# Substitutions in a nanobody modelled against a lipoyl-binding domain protein

The target was a lipoyl-binding domain-containing protein from unclassified Spirochaetota.

Target sequence: MAKAVVMPRSDVMTTESTFIVWLKDVGEPVEIGEPLFQVETEKSVLDIESLYEGVLLETFAEPGQVYGIGVPIGIIGSPGEKYDREALLGRKENSE

Starting nanobody (VHH), numbered sequentially along the chain: QVQLQESGGGSVQAGGSLRLSCVASGSISSIYLSDWYRQAPGKQRELVAGISSSGTTPYGDFVKGRFTISRDNAKNTVYLQMDSLKPEDTAVYYCAAFASDRSGSAGLYWGHGTQVTVSS

All structures and binding outcomes here were predicted by computation, and none was measured.

1. L33K/P58Y/F98L was predicted to bind worse than the starting design. It put a positive charge in CDR1, exchanged a CDR2 proline for an aromatic residue and removed a ring from CDR3. Neither sequence could be placed reliably on the target, so no contacts explained the difference. The starting sequence remained the working design.

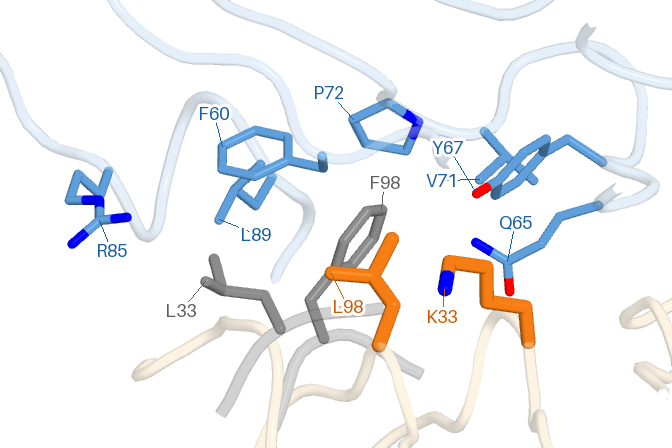
F98L and L33K with target residues including F60, V71, P72 and L89; old side chains are gray, new ones orange and target residues blue. Here and below, any dashes link polar atoms that lie close in one sampled model; a bond that most other predictions lack is treated as absent in the text.

2. S54G/A106T/Y109W outperformed the starting design in silico and became the working design. The nanobody now took up a defined position on the target. In CDR3, T106 rested against target V71 and hydrogen-bonded through its backbone to target K92, while W109 lay against the same lysine. G54 in CDR2 only grazed target E62. A broad indole ring suits the long aliphatic part of a lysine, and threonine offers a valine more surface than alanine does, but the gain could not be assigned to any one substitution.

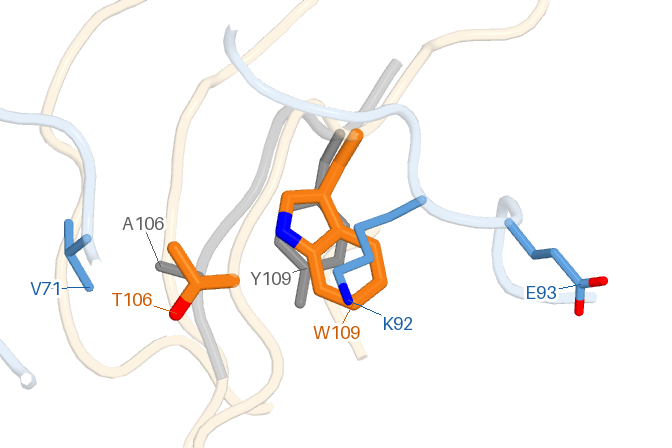
Y109W and A106T with target V71, K92 and E93.

3. With G54N/F98R, predicted affinity fell sharply. In the working design, F98 of CDR3 sat against a hydrophobic patch formed by target V71, P72 and L89, whereas G54 made little contact. The variant had no dependable binding mode. Placing a charged arginine on that nonpolar surface was the likelier cause, although the loss of glycine's flexibility in CDR2 may have contributed.

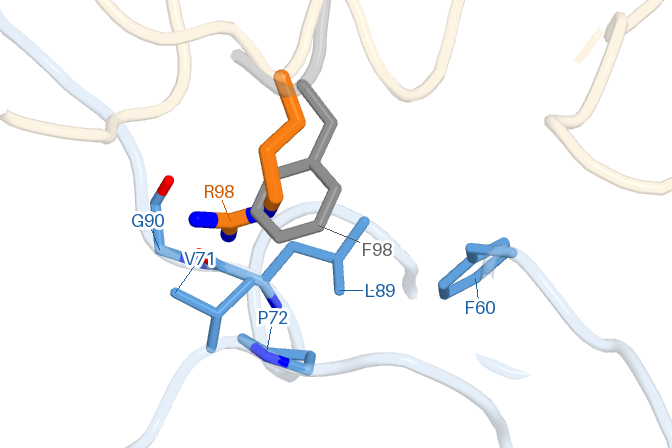
F98R laid onto the earlier design's pose, with target F60, V71, P72, L89 and G90.

4. F98E alone was predicted to be highly damaging. It replaced the ring that had covered target V71, P72 and L89 with a carboxylate, and the model no longer settled on a complex. This isolated position 98 as sensitive, probably because a charge is costly to strip of water and these hydrocarbon side chains offer it no partner.

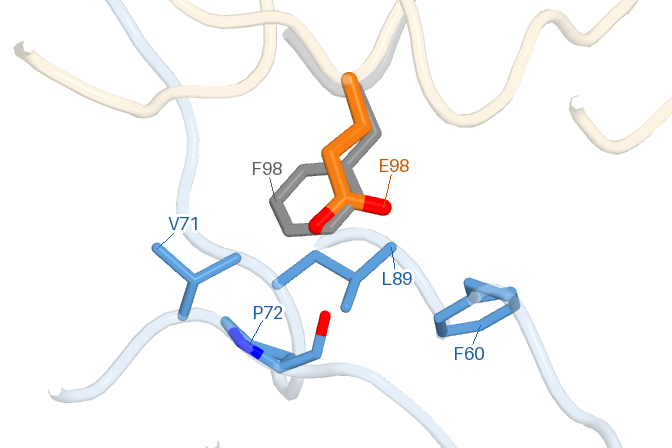
F98E laid onto the earlier design's pose, with target F60, V71, P72 and L89.

5. G50D/W109Y underperformed the working design in silico. G50 in CDR2 had made no consistent contact with the target, while W109 had lain along target K92. Returning to the original tyrosine may have given that lysine less surface to rest on, or the aspartate may have crowded the nanobody's own structure. The variant's placement was too uncertain to distinguish these explanations.

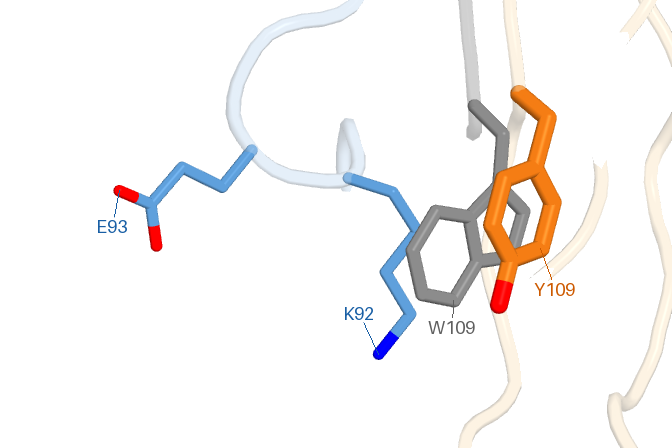
W109Y with target K92 and E93.

6. L33S/L108R was predicted to destabilize the complex severely. L33 in CDR1 had contacted target F60 and R85. L108 in CDR3 had nestled against target E86 and L89, with its backbone hydrogen-bonded to the backbones of target G90 and K92. No reliable arrangement remained in the variant. Making both leucines polar probably cost too much hydrophobic contact, even with an acidic target residue near the new arginine.

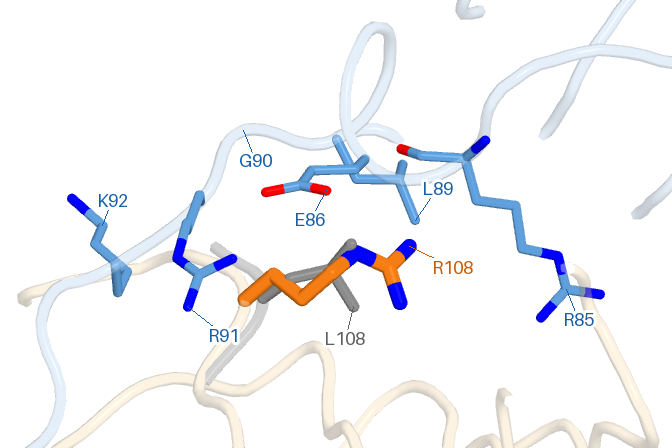
L108R laid onto the earlier design's pose, with target residues including E86, L89, G90 and K92.

7. L33G/G107L was predicted to bind far worse. It removed the CDR1 side chain that had met target F60 and R85, and added bulk where the CDR3 glycine had skimmed target L89, G90 and K92. The new contacts could not be established. A gap at position 33 or crowding at position 107 could each have accounted for the loss.

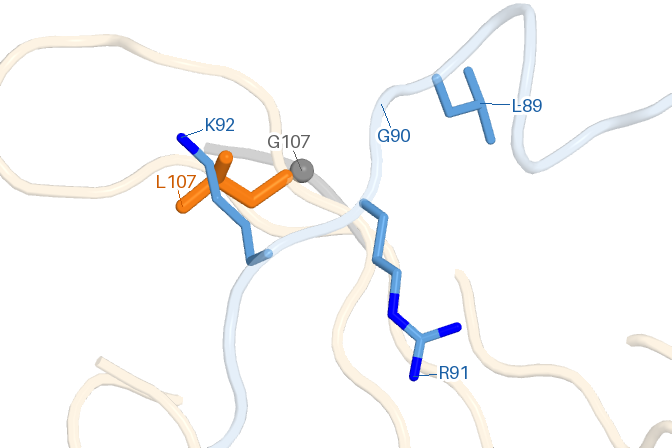
G107L laid onto the earlier design's pose, with target L89, G90, R91 and K92.

8. S53T was predicted to be tolerated, with essentially no change in binding. Like serine, threonine at this CDR2 position hydrogen-bonded to the backbone of target F60 and lay against target E62. The shared hydroxyl apparently did the same job in both. A new hydrogen bond from nanobody Q1 to the backbone of target S95 brought no evident benefit, and the working design kept S53.

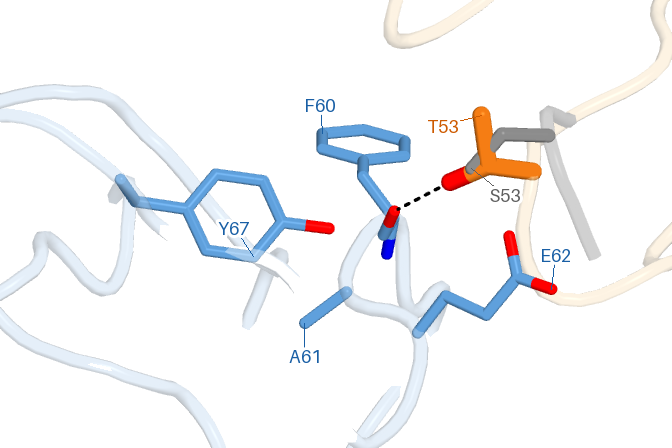
S53T with target F60, A61, E62 and Y67.

9. Predicted affinity dropped steeply with G50A/G107A/L108P. The two glycines had contributed little direct contact, but L108 had paired its backbone with target G90 and K92. Proline has no amide hydrogen to donate and restricts the chain's shape, so it plausibly broke this pairing. The variant gave no trustworthy structure of the complex, and the alanines could not be excluded as causes.

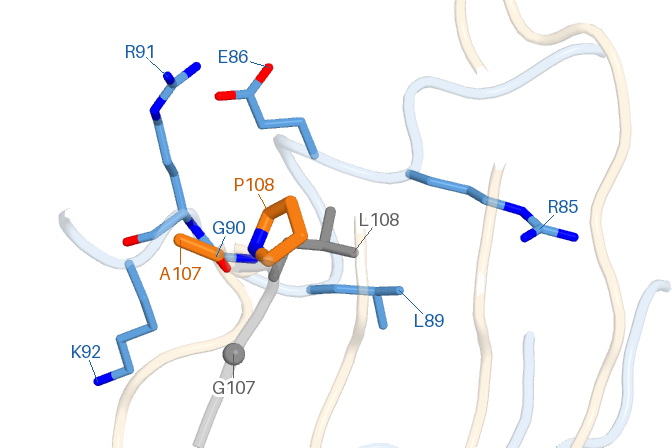
L108P and G107A laid onto the earlier design's pose, with target residues including E86, L89, G90 and K92.

10. Y32I/S53T/F98W underperformed by a wide margin in silico. Y32 in CDR1 had leaned on target Y67 and V71, adjoining the patch occupied by nanobody F98, and the variant lost any clear orientation on the target. Since S53T had been neutral alone, suspicion fell on the other two substitutions. Isoleucine may have lacked the tyrosine's reach, or tryptophan may have been too large for the site.

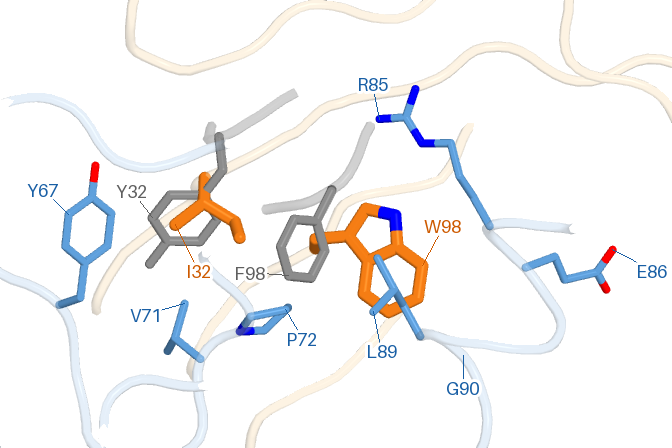
F98W and Y32I with target residues including Y67, V71, P72 and L89.

11. D35T/F98I/T106L was predicted to be very damaging. D35 in CDR1 had formed a salt bridge with target R85, which neutral threonine cannot replace. The other substitutions reshaped two CDR3 side chains that had both touched target V71, with isoleucine bringing a branch close to the backbone at position 98. No credible complex emerged, so the effects of charge and shape could not be separated.

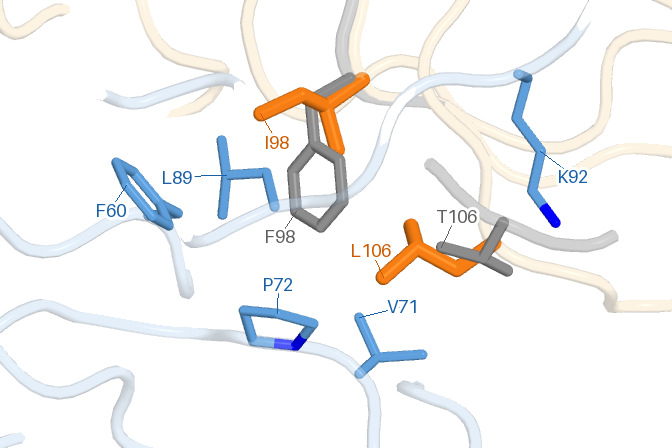
F98I and T106L laid onto the earlier design's pose, with target F60, V71, P72, L89 and K92.

12. L108H by itself lowered predicted affinity greatly. Histidine could in principle have kept the backbone hydrogen bonds to target G90 and K92, yet the nanobody no longer found a stable position in the model. This implicated the side chain itself. A flat, polar ring probably fitted poorly where leucine had met target L89 and E86.

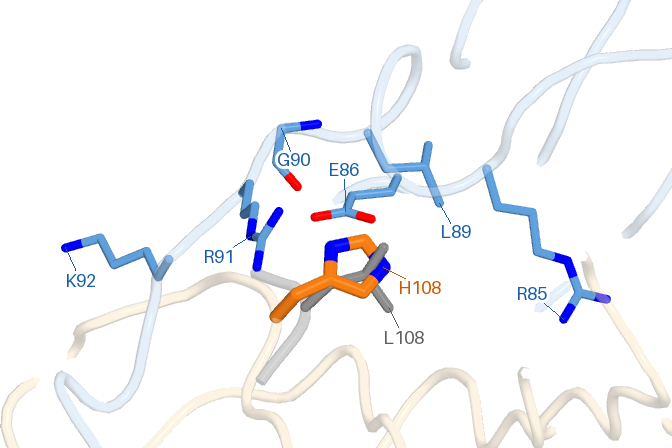
L108H with target residues including E86, L89, G90 and K92.

13. G107D was predicted to bind worse. The glycine had only brushed target L89, G90 and K92, so lost contacts explained little, and the variant's own contacts were unresolved. The nearby lysine did not make an acidic residue favorable. Glycine's small size or backbone freedom may have helped the neighboring nanobody residue L108 to approach the target.

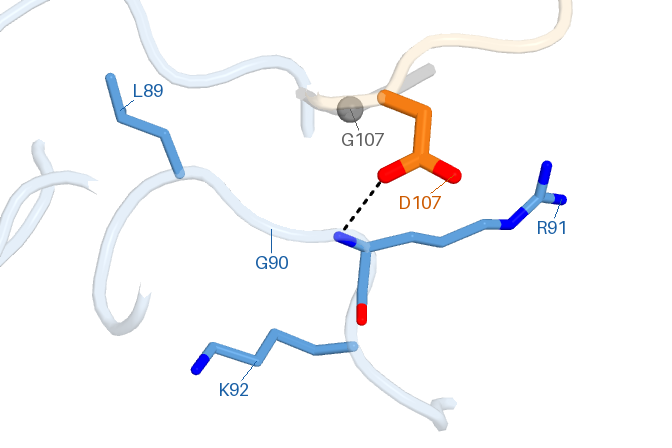
G107D with target L89, G90, R91 and K92.

14. G55A left predicted affinity about unchanged. Neither glycine nor alanine at this CDR2 position made a lasting contact with the target, which suggested that there was room for a methyl group but nothing for it to engage. Nanobody S52 gained a hydrogen bond to the backbone of target T59 without a net benefit. The substitution was not carried forward.

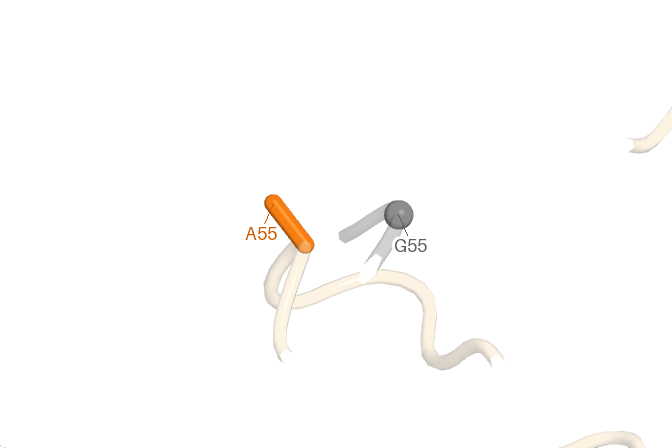
G55A, with no target residue near enough to be drawn.

15. G54D/F98M was predicted to destabilize the complex strongly. Position 54 had been at the edge of target E62, so an aspartate there may have been repelled. Methionine kept position 98 nonpolar, but its flexible chain may have fitted target V71, P72 and L89 less well than phenylalanine had. With no well-defined binding mode for the variant, both explanations remained open.

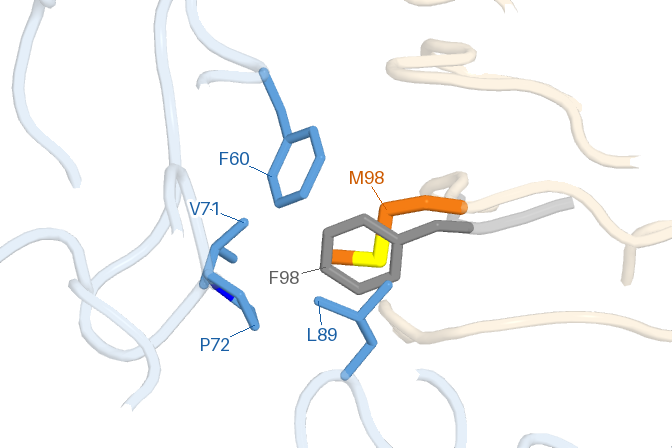
F98M with target F60, V71, P72 and L89.

16. T106V/W109Y underperformed in silico. T106 had contacted target V71 and W109 had contacted target K92, but neither replacement could be positioned with confidence. Valine preserves threonine's shape while losing its hydroxyl. Both variants that restored tyrosine at position 109 lost ground, consistent with a preference for tryptophan beside the lysine, although neither tested that substitution alone.

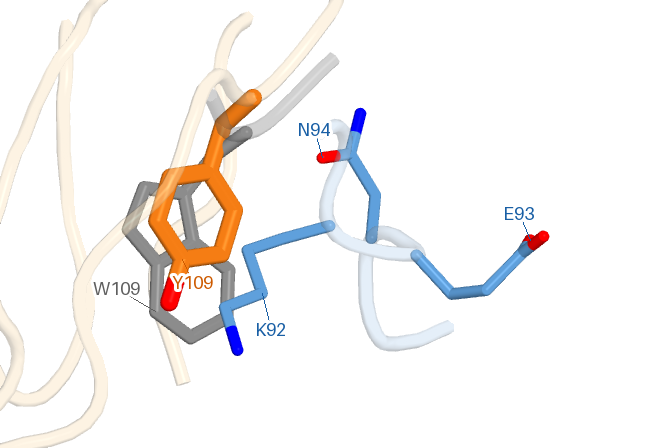
W109Y with target K92, E93 and N94.

17. S52T/P58N was predicted to be advantageous, and both CDR2 substitutions entered the working design. S52 had made only glancing contact with target T59, whereas T52 hydrogen-bonded to target E62. N58, like the proline before it, stayed at the fringe of target E58 and R85. Elsewhere, nanobody S53 gained a hydrogen bond to target Q65, and the backbone of nanobody V2 gained one to target N94. Threonine's branch may have oriented its hydroxyl toward the glutamate, or removing proline may have let the loop adjust.

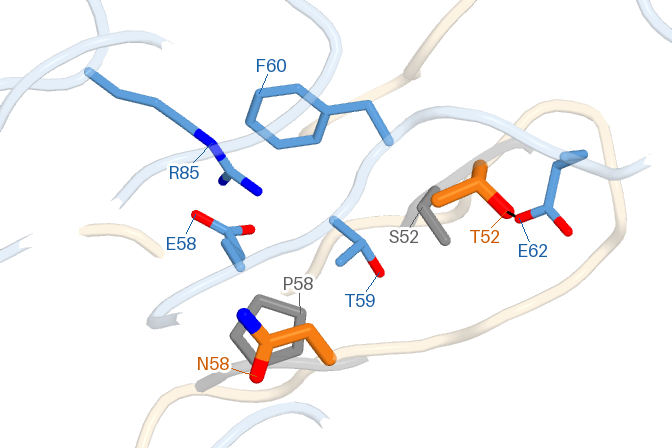
S52T and P58N with target E58, T59, F60, E62 and R85.

18. F98L raised predicted affinity greatly and was added to the working design. Phenylalanine had contacted target V71, P72 and L89, while leucine kept only P72 and L89. Framework residue Y37 now reached target E86 and nanobody T52 settled against target E62, although the bond from nanobody V2 to target N94 was lost. The smaller hydrophobic side chain may have let the surrounding surfaces seat more closely. The same substitution had been part of the unfavorable first variant, where its companions or the different background presumably masked any benefit.

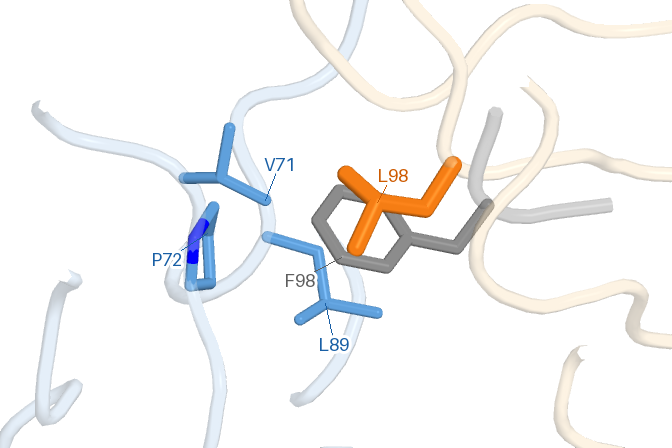
F98L with target V71, P72 and L89.

19. G55H/N58K/L108T was predicted to bind worse and was not kept. In the working design, N58 had come to hydrogen-bond with target E58; K58 merely lay against it, forming no salt bridge despite the opposite charges. H55 lost the glycine's faint contact with target E62. T108 kept the backbone pairing with target G90 and K92 and bonded to the backbone of target L89, but gave up leucine's close fit against target E86 and L89. Nanobody Y37 also parted from target E86, and L98 from target L89, while the backbone of nanobody T106 gained a bond to target K92. The added hydrogen bonds apparently did not compensate for these losses, though no single substitution was isolated.

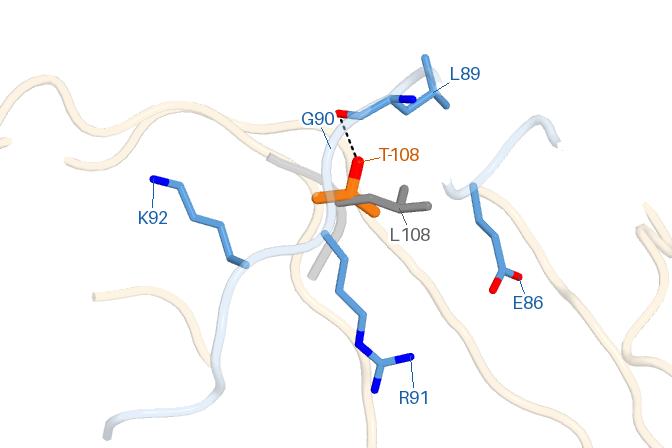
L108T with target E86, L89, G90, R91 and K92.

The best design was variant 18, which carried S52T/S54G/P58N/F98L/A106T/Y109W. It had a confidently modelled interface and was predicted to bind far better than the starting design.

Final sequence: QVQLQESGGGSVQAGGSLRLSCVASGSISSIYLSDWYRQAPGKQRELVAGITSGGTTNYGDFVKGRFTISRDNAKNTVYLQMDSLKPEDTAVYYCAALASDRSGSTGLWWGHGTQVTVSS

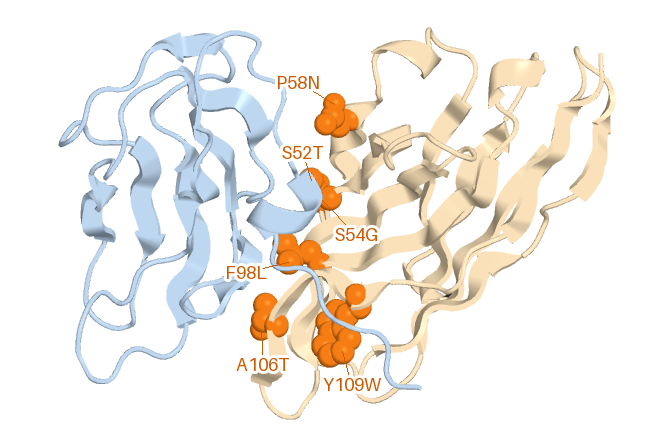
The whole final complex, with the target pale blue, the nanobody pale orange and side chains that differ from the start as orange spheres.

The predictions favored a binder that met the target's hydrophobic surface with leucines in CDR3. L98 covered target P72 and L89, while L108 fitted against target E86 and L89 and paired its backbone with target G90 and K92. These positions had the strongest support from single substitutions, followed by glycine at 107. Tryptophan at 109, against target K92, and threonine at 106 were supported only in combinations. In CDR1, the favored design kept an aromatic Y32 on target Y67 and V71, a hydrophobic L33 on target F60, and an acidic D35 paired with target R85.

Around this core, the models favored small, neutral hydrogen-bonding side chains in CDR2: T52 and T56 for target E62, S53 for target Q65, and N58 for target E58. The framework also took part, with Y37 and W110 against target E86 and R45 forming a salt bridge to it, although R45 lay near the like-charged target R91. None of these framework positions was varied.

The predictions argued most clearly against a charge at position 98, histidine at 108 and aspartate at 107. Combined substitutions also cautioned against other polar residues or proline at 108, shrinking residues 32 or 33, neutralizing 35, and replacing glycine at 54 with asparagine or aspartate. Hydrophobicity alone was no guarantee at position 98, since variants carrying tryptophan, isoleucine or methionine all fared poorly in silico, though each had other substitutions as well.